The target was the regulator of nucleoside diphosphate kinase from Gimesia, or possibly one domain of it, and the binder was a helical miniprotein of 85 residues.

Target sequence: MNFKQKQIVITRNDYYKLSRLLNSEYTQAIGNKPYLTGLRSELEAAVIVDPEEISPDVVTMNSKVTLVDLDINEDETYVLVYPDQANIASGRLSILTPIGTAILGCKTGDVVSGNASRMQIKEIVFQPERARVPS

Starting binder sequence: SVFSRLPLERLAAALEYLEGIHERFKGKKRFPLGPPEVAQSVANEGNLSPEDTRVLERLVDGSREELLRAIEEAREELRRKRAAQ

Predicted complex (target, then binder):
């Protein structure tokens, strides 16, 4: 699993909630996972912005995102959610997973590493922050 | 197995969810999820502890074949628990 060491942009509310989640008993019980270590590092270095300032092409919490597996050219669409809302049969993907941590803060067009294949952010179908900003 | 430790109601919920994952992805060329993605969603729907989630992660290696095997095991355990009532 490849975890990015780059600086991400994150909204103030997402930063606060993810920080609380990462320090929670729930996350401690999952154990010491490389993808969680990667997420902690990204949050420590993150640029924190207000929702109006984040680019519409950035994956945020509760964004609906289409990923394409570049090896077999097959796509999947997920909503990136906090763990208590996870239901992958319905397309709600937990942030505390290898795929979830890999895509947070990525932009449309970015390529991230999955288990056995590379995945590309093909489209952000819905970003909550964009829905709050009138055109 | 982790299924034998679950009360009947939680086992039924976990099974229904595993079956839902299979149905969602059965038409795909490759099963797209790894063990954490499957286990955390099952844990949420079955109200499993984080410790039980880690055990489920070890049982489900993310392949379609392993998911089907887990479903079959859960079905058999559910039948066993119902017969014992």

The site on the target comprised an acidic stretch from D69 to E76, a segment around N87, I88 and A89, and a largely nonpolar patch from L93 to I99. In the starting design, the binder's first helix and the following loop faced the acidic stretch, its second helix lay against the nonpolar patch, and both helices met the segment around target I88.

All structures and changes in binding described here were computed predictions, not experimental observations. Each mutant was made from, and compared with, the best design up to that point, termed the working design; replacement positions refer to the binder.

## Mutant 1: position 37

Per the model, E to D at position 37 probably impaired recognition of the target. The glutamate, in the second helix, had rested against target L93, T97 and I99 and hydrogen-bonded to the I99 backbone. Aspartate, a methylene shorter, bonded to T97 instead and no longer reached L93, while binder Q40 lost its bond to target S94. Keeping the charge was apparently not enough, and the starting design was retained.

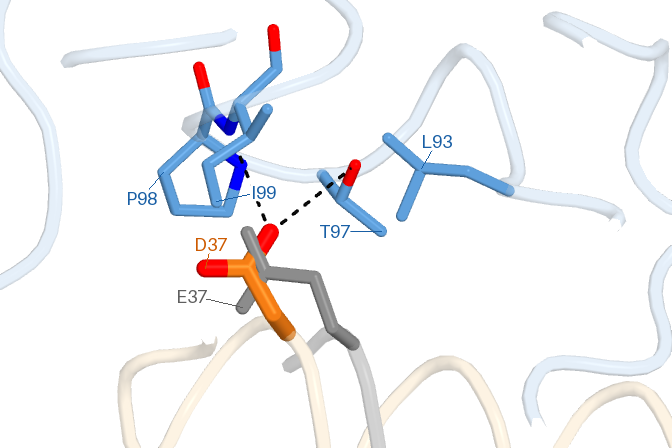
E to D at position 37, with the old side chain in gray, the new one in orange, and target L93, T97, P98 and I99 in blue. Only one of the repeated predictions is pictured each time, with dashes for its possible hydrogen bonds; only those that persist from model to model count as bonds in the text.

## Mutant 2: position 30

With R to Y at position 30 in place, predicted binding was far weaker than for the working design. The loop arginine had formed a salt bridge with target D69 and leaned on I72. The mutant could not be placed reliably on the target, so a poor fit of the rigid aromatic ring beside the acidic stretch could only be inferred.

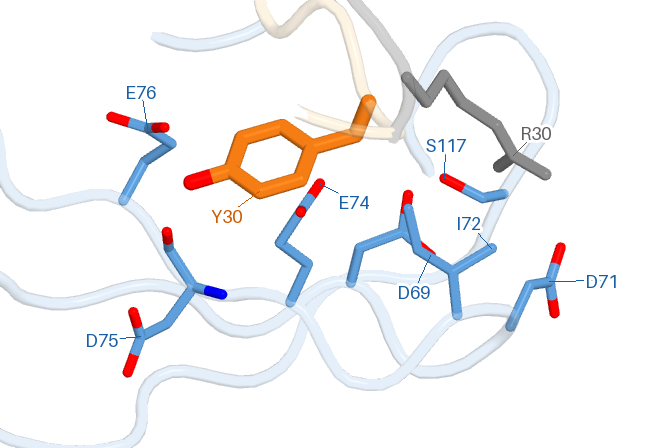
R to Y at position 30, with the mutant laid onto the earlier pose near target D69, D71, I72 and E74.

## Mutant 3: positions 34 and 45

The binder with G to L at position 34 and E to T at position 45 was expected to bind less avidly than the working design. The loop glycine had grazed target N115, and the second-helix glutamate had grazed A86 and N87. Neither new residue held a steady contact, and the binder shifted, its L33 leaving target Y78 and I88 for N115. Either replacement could have been responsible, and neither was kept.

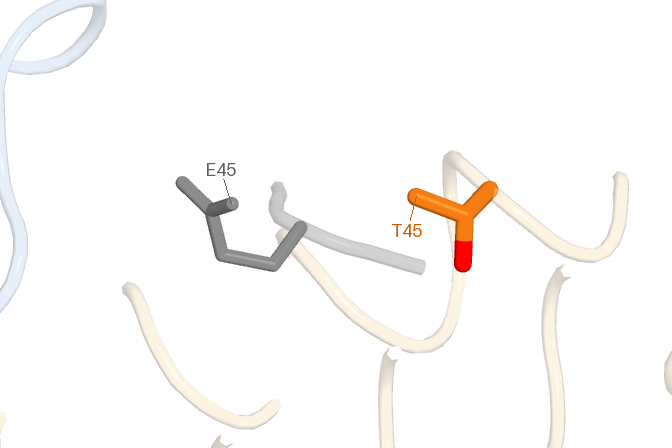
E to T at position 45, with the old binder laid onto the new pose and no target residue close enough to be drawn.

## Mutant 4: position 25

When F to N at position 25 was introduced, predicted affinity fell sharply. The phenylalanine, in the first helix, had lain against target E76, whereas the asparagine mutant yielded no dependable model of the complex. A small polar amide probably could not supply the packing of the ring, whether against the target or within the binder.

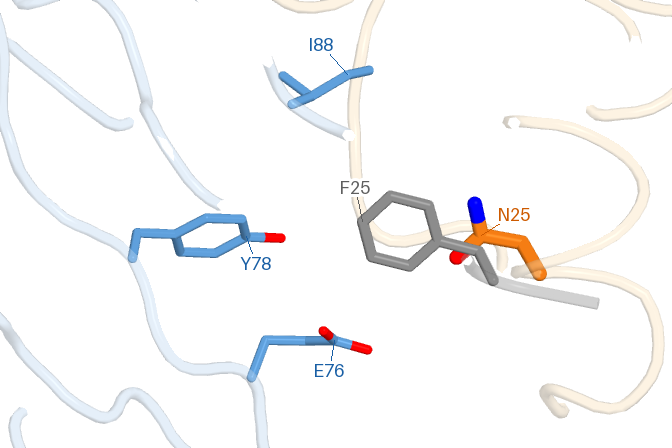
F to N at position 25, beside target E76, Y78 and I88.

## Mutant 5: positions 36 and 55

According to the model, P to E at position 36 together with V to E at position 55 probably enhanced recognition. In the second helix, binder E36 kept the proline's contacts with target T97 and P98 and extended to Y35. Position 55, in the third helix, had no steady contact before or after. Elsewhere, binder Y17 gained a hydrogen bond to target N87. The longer side chain at 36 may have helped, but the two effects were not separated, and both replacements entered the working design.

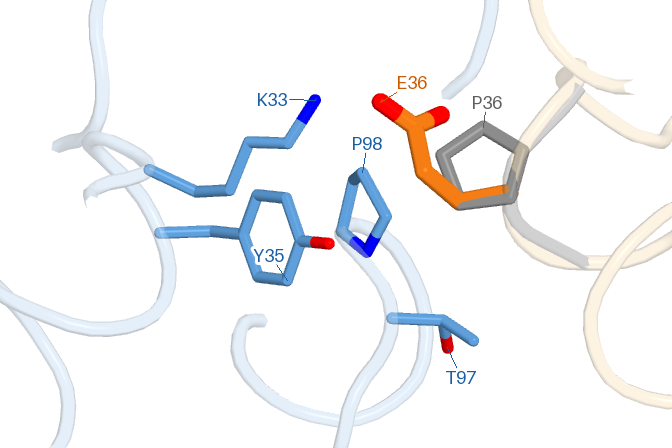
P to E at position 36, with target K33, Y35, T97 and P98.

## Mutant 6: position 66

With E to G at position 66, modelled binding was stronger than for the working design. This fourth-helix position made no lasting contact with the target as either residue, so the contacts did not explain the gain. The glycine was carried forward.

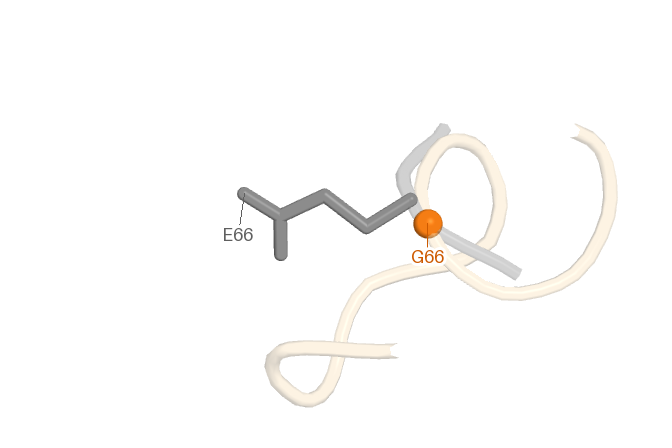
E to G at position 66, with no target residue near enough to be shown.

## Mutant 7: position 32

The binder carrying P to L at position 32 was predicted to bind less avidly than the working design. The proline had touched target E76; leucine also reached D69 and M119, although binder K28 lost its packing against target E74. The wider contact brought no benefit, perhaps because the proline ring had held the loop in a suitable shape.

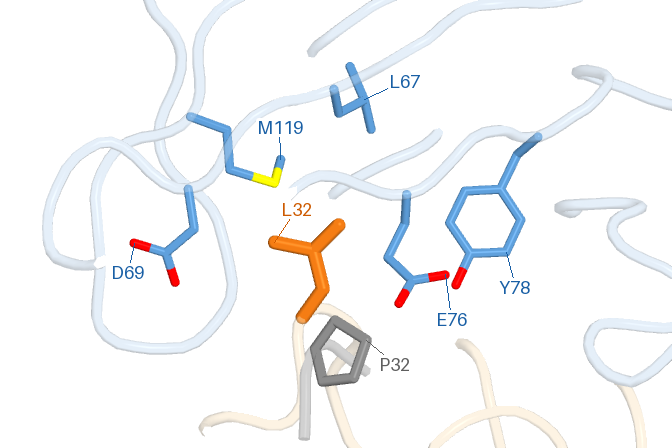
P to L at position 32, among target L67, D69, E76, Y78 and M119.

## Mutant 8: position 37

When E to A at position 37 was put into the binder, computed affinity held. Alanine gave up the glutamate's contacts with target L93, T97 and I99, including the backbone hydrogen bond, and settled against I88. Those contacts thus appeared dispensable, and their loss alone was unlikely to explain the earlier aspartate result. The working design kept its glutamate.

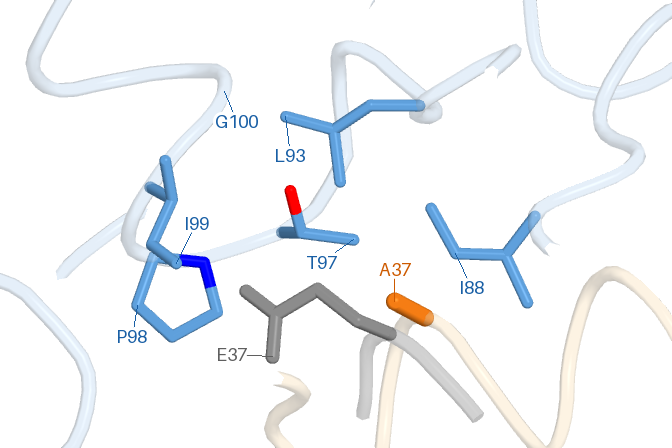
E to A at position 37, with target I88, L93, T97 and I99.

## Mutant 9: position 28

Per the model, K to H at position 28 probably left recognition intact. Like the loop lysine, histidine lay against target E74 and hydrogen-bonded to the D75 backbone, and it also bonded to E76. Either hydrogen-bond donor seemed to suit this acidic surface, and the replacement was not adopted.

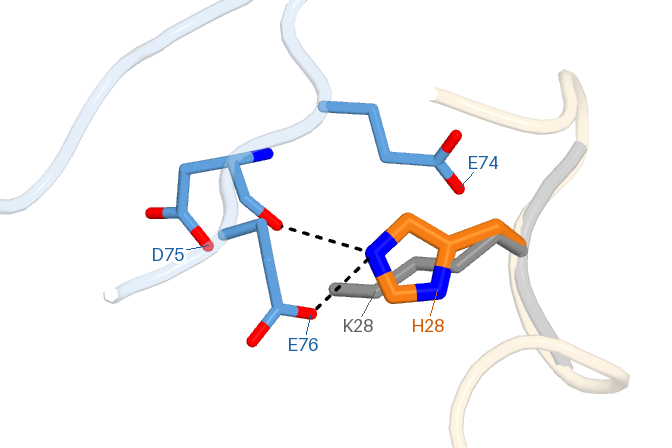
K to H at position 28, facing target E74, D75 and E76.

## Mutant 10: position 34

With G to P at position 34 in place, predicted binding was weaker than for the working design. Where glycine had only brushed target N115, proline pressed against P98, I99 and N115. However, binder S41 and N44 lost their hydrogen bonds to the backbone of target I88 and P83, respectively. Consistent with the earlier leucine mutant, this suggested that a small, flexible loop residue helped the second helix to seat.

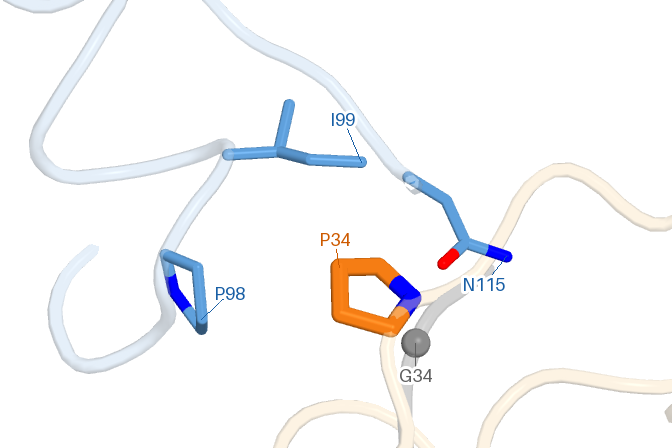
G to P at position 34, next to target P98, I99 and N115.

## Mutant 11: position 37

The binder with E to I at position 37 was expected to bind less avidly than the working design. Isoleucine contacted target I88, T97 and I99, but lacked the glutamate's backbone bond and its contact with L93. Binder L33 and E36 also parted from target Y78 and Y35, respectively. Because alanine had been tolerated, the branched shape was a likelier cause than the missing charge.

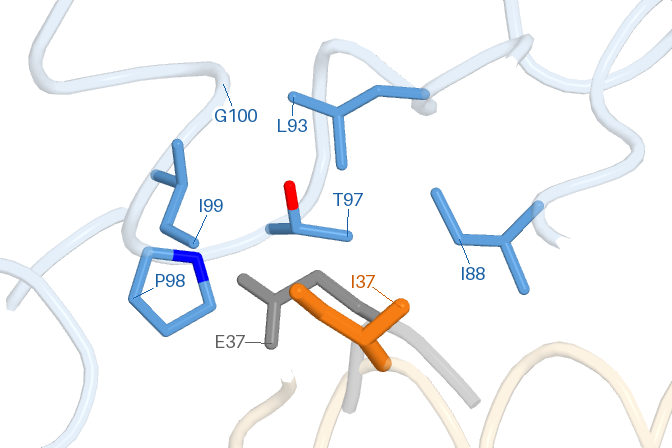
E to I at position 37, among target I88, L93, T97 and I99.

## Mutant 12: position 36

On introduction of E to Q at position 36, predicted affinity stayed about the same. Glutamine rested on target Y35 and P98 just as glutamate had, implying that this position offered packing surface and had little need of a charge. The working design was unchanged.

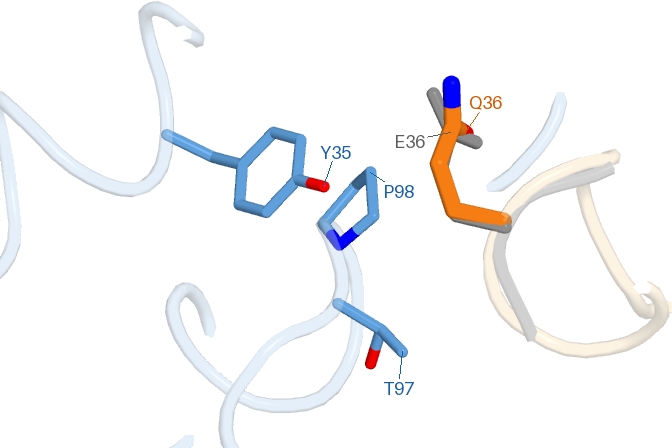
E to Q at position 36, beside target Y35, T97 and P98.

## Mutant 13: positions 25 and 37

In the model, F to A at position 25 combined with E to R at position 37 probably impaired recognition severely. Binder F25 had lightly touched target Y78 and I88, and binder E37 had lain against target L93, T97 and I99; no trustworthy arrangement emerged for the mutant. The result agreed with the earlier loss of the aromatic ring, but a long, cationic arginine might also have disturbed the nonpolar patch.

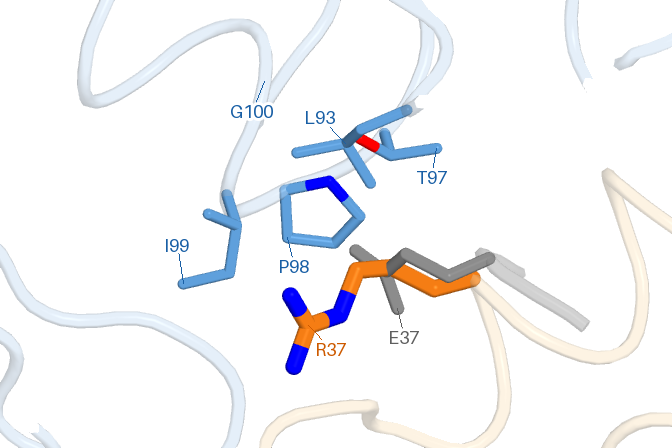
E to R at position 37, with target L93, T97, P98 and I99.

## Mutant 14: position 37

With E to D at position 37, now in the updated background, computed binding was again weaker than for the working design. This time aspartate kept the bond to the target I99 backbone, but exchanged L93 and T97 for P98, and binder Q40 once more lost its bond to target S94. Aspartate and isoleucine both branch nearer the backbone than glutamate and favor helices less than glutamate or alanine, which offered a possible common explanation.

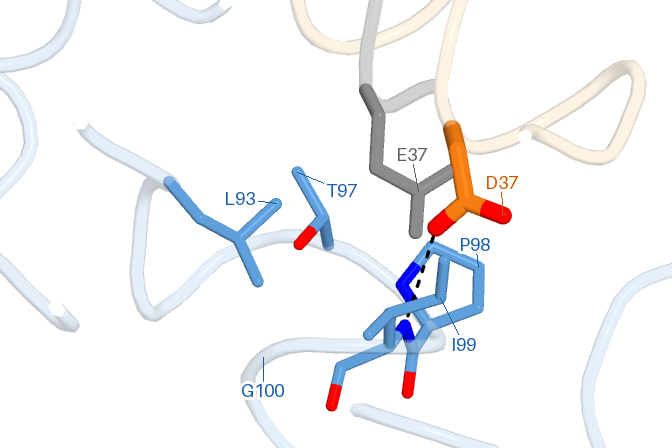
E to D at position 37, near target L93, T97, P98, I99 and G100.

## Mutant 15: position 17

The binder bearing Y to E at position 17 was predicted to bind more avidly than the working design. In the first helix, glutamate preserved the tyrosine's hydrogen bonds to target N87 and the backbone of I88 and A89, while giving up packing on A89. Binder R24 gained a bond to the target A89 backbone, and binder F25 closed onto target I88. A carboxylate accepts hydrogen bonds well from backbone amides and may have suited this segment better than a bulky phenol. The replacement joined the working design.

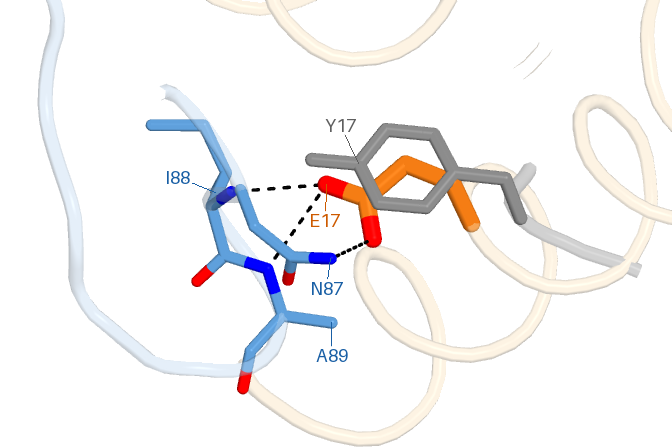
Y to E at position 17, facing target N87, I88 and A89.

## Mutant 16: position 30

When R to S at position 30 was put into the binder, modelled affinity held. Arginine had formed salt bridges with target D69 and D71 and lain against I72, whereas serine only skimmed the region. The bridges therefore seemed to contribute little, and the earlier tyrosine result more probably reflected the ring than the lost charge. Arginine was retained.

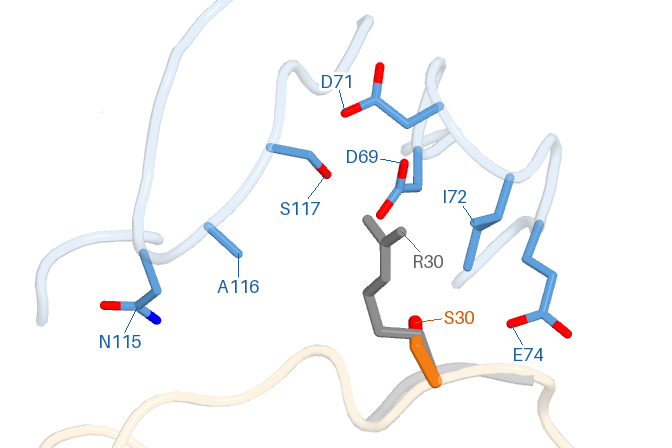
R to S at position 30, with target D69, D71, I72 and E74.

## Mutant 17: positions 45 and 52

Per the model, E to Q at position 45 with D to N at position 52 probably left recognition intact. Binder E45 had hydrogen-bonded to target N87; glutamine lay against that residue and bonded to the A86 backbone, while binder E17 lost its own bond to target N87. Position 52, in the third helix, had no stable contact in either form. The rearranged polar contacts may have balanced out, and neither replacement was kept.

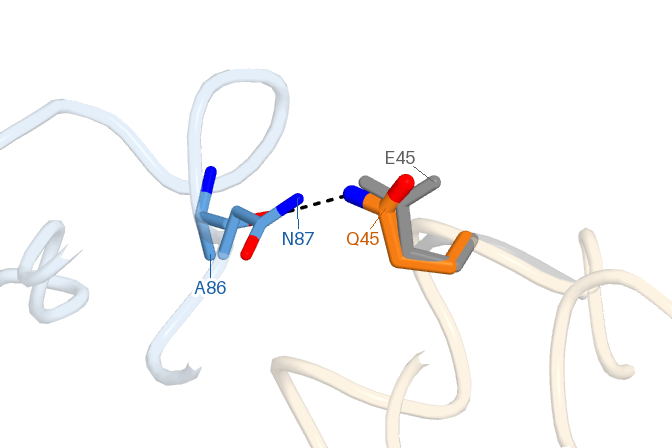
E to Q at position 45, beside target A86 and N87.

## Mutant 18: position 40

With Q to R at position 40 in place, predicted binding was about the same as for the working design. From the second helix, both residues hydrogen-bonded to the backbone of target L96. Arginine traded the bond to target S94 for one to Y35, and packing on L96 for I30 and T97. The exchange was apparently even, and glutamine stayed.

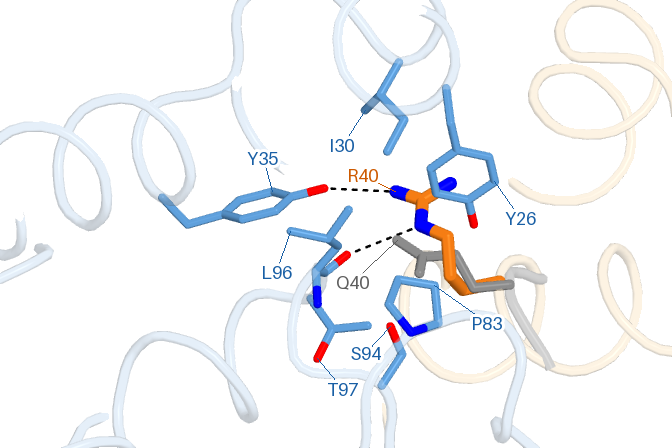
Q to R at position 40, among target I30, Y35, S94, L96 and T97.

## Mutant 19: positions 20 and 29

The binder with G to N at position 20 and K to Q at position 29 was expected to bind about as avidly as the working design. Position 20, in the first helix, only grazed target A89 in either form. In the loop, glutamine lay against target I72 instead of E74, but the hydrogen bond from its backbone to E74 persisted, which may explain the tolerance. Neither replacement was carried forward.

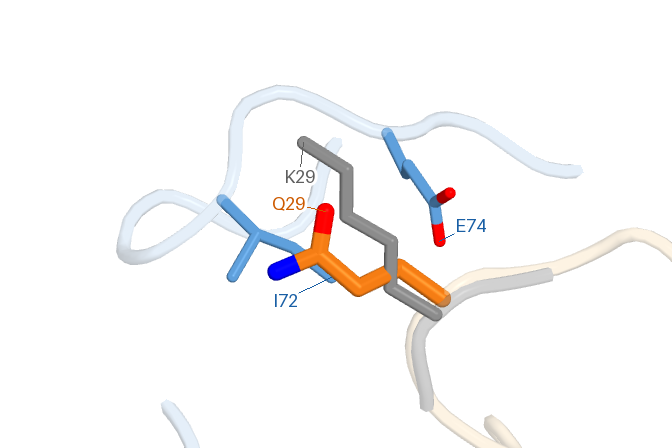
K to Q at position 29, next to target I72 and E74.

## The preferred design and its interface

The best design overall was mutant 15, which was predicted to bind far better than the starting design. It combined Y to E at position 17, P to E at position 36, V to E at position 55 and E to G at position 66.

Final binder sequence: SVFSRLPLERLAAALEELEGIHERFKGKKRFPLGPEEVAQSVANEGNLSPEDTRELERLVDGSREGLLRAIEEAREELRRKRAAQ

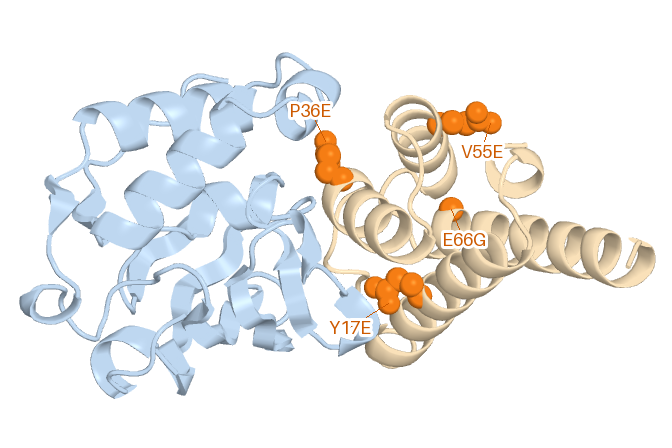
The whole final complex, with the target in pale blue, the binder in pale orange and the side chains that differ from the start as orange spheres.

The predictions favored a binder that combined hydrogen bonds to the target backbone with nonpolar packing around target Y78 and I88. Binder E17, R24, S41 and N44 supplied such bonds between target D84 and A89, with glutamate preferred to tyrosine at 17, and binder I21, F25 and L33 supplied the packing. Binder positions 21, 24, 33, 41 and 44 were never varied, so their roles rested on the modelled contacts alone. Along the target's acidic stretch, binder R24, K28 and R30 formed salt bridges, although histidine at 28 or serine at 30 served about equally well. Against the nonpolar patch, the model accepted glutamate or glutamine at binder position 36, glutamate or alanine at 37, and glutamine or arginine at 40.

The predictions weighed most heavily against mutants that lacked binder F25 or carried tyrosine at 30. They also disfavored aspartate or isoleucine at 37 and the tested departures from binder P32 and G34, even where these added contacts. On this target, preserving the shape of the loop and the seating of the second helix appeared to matter more for predicted binding than enlarging the contact surface.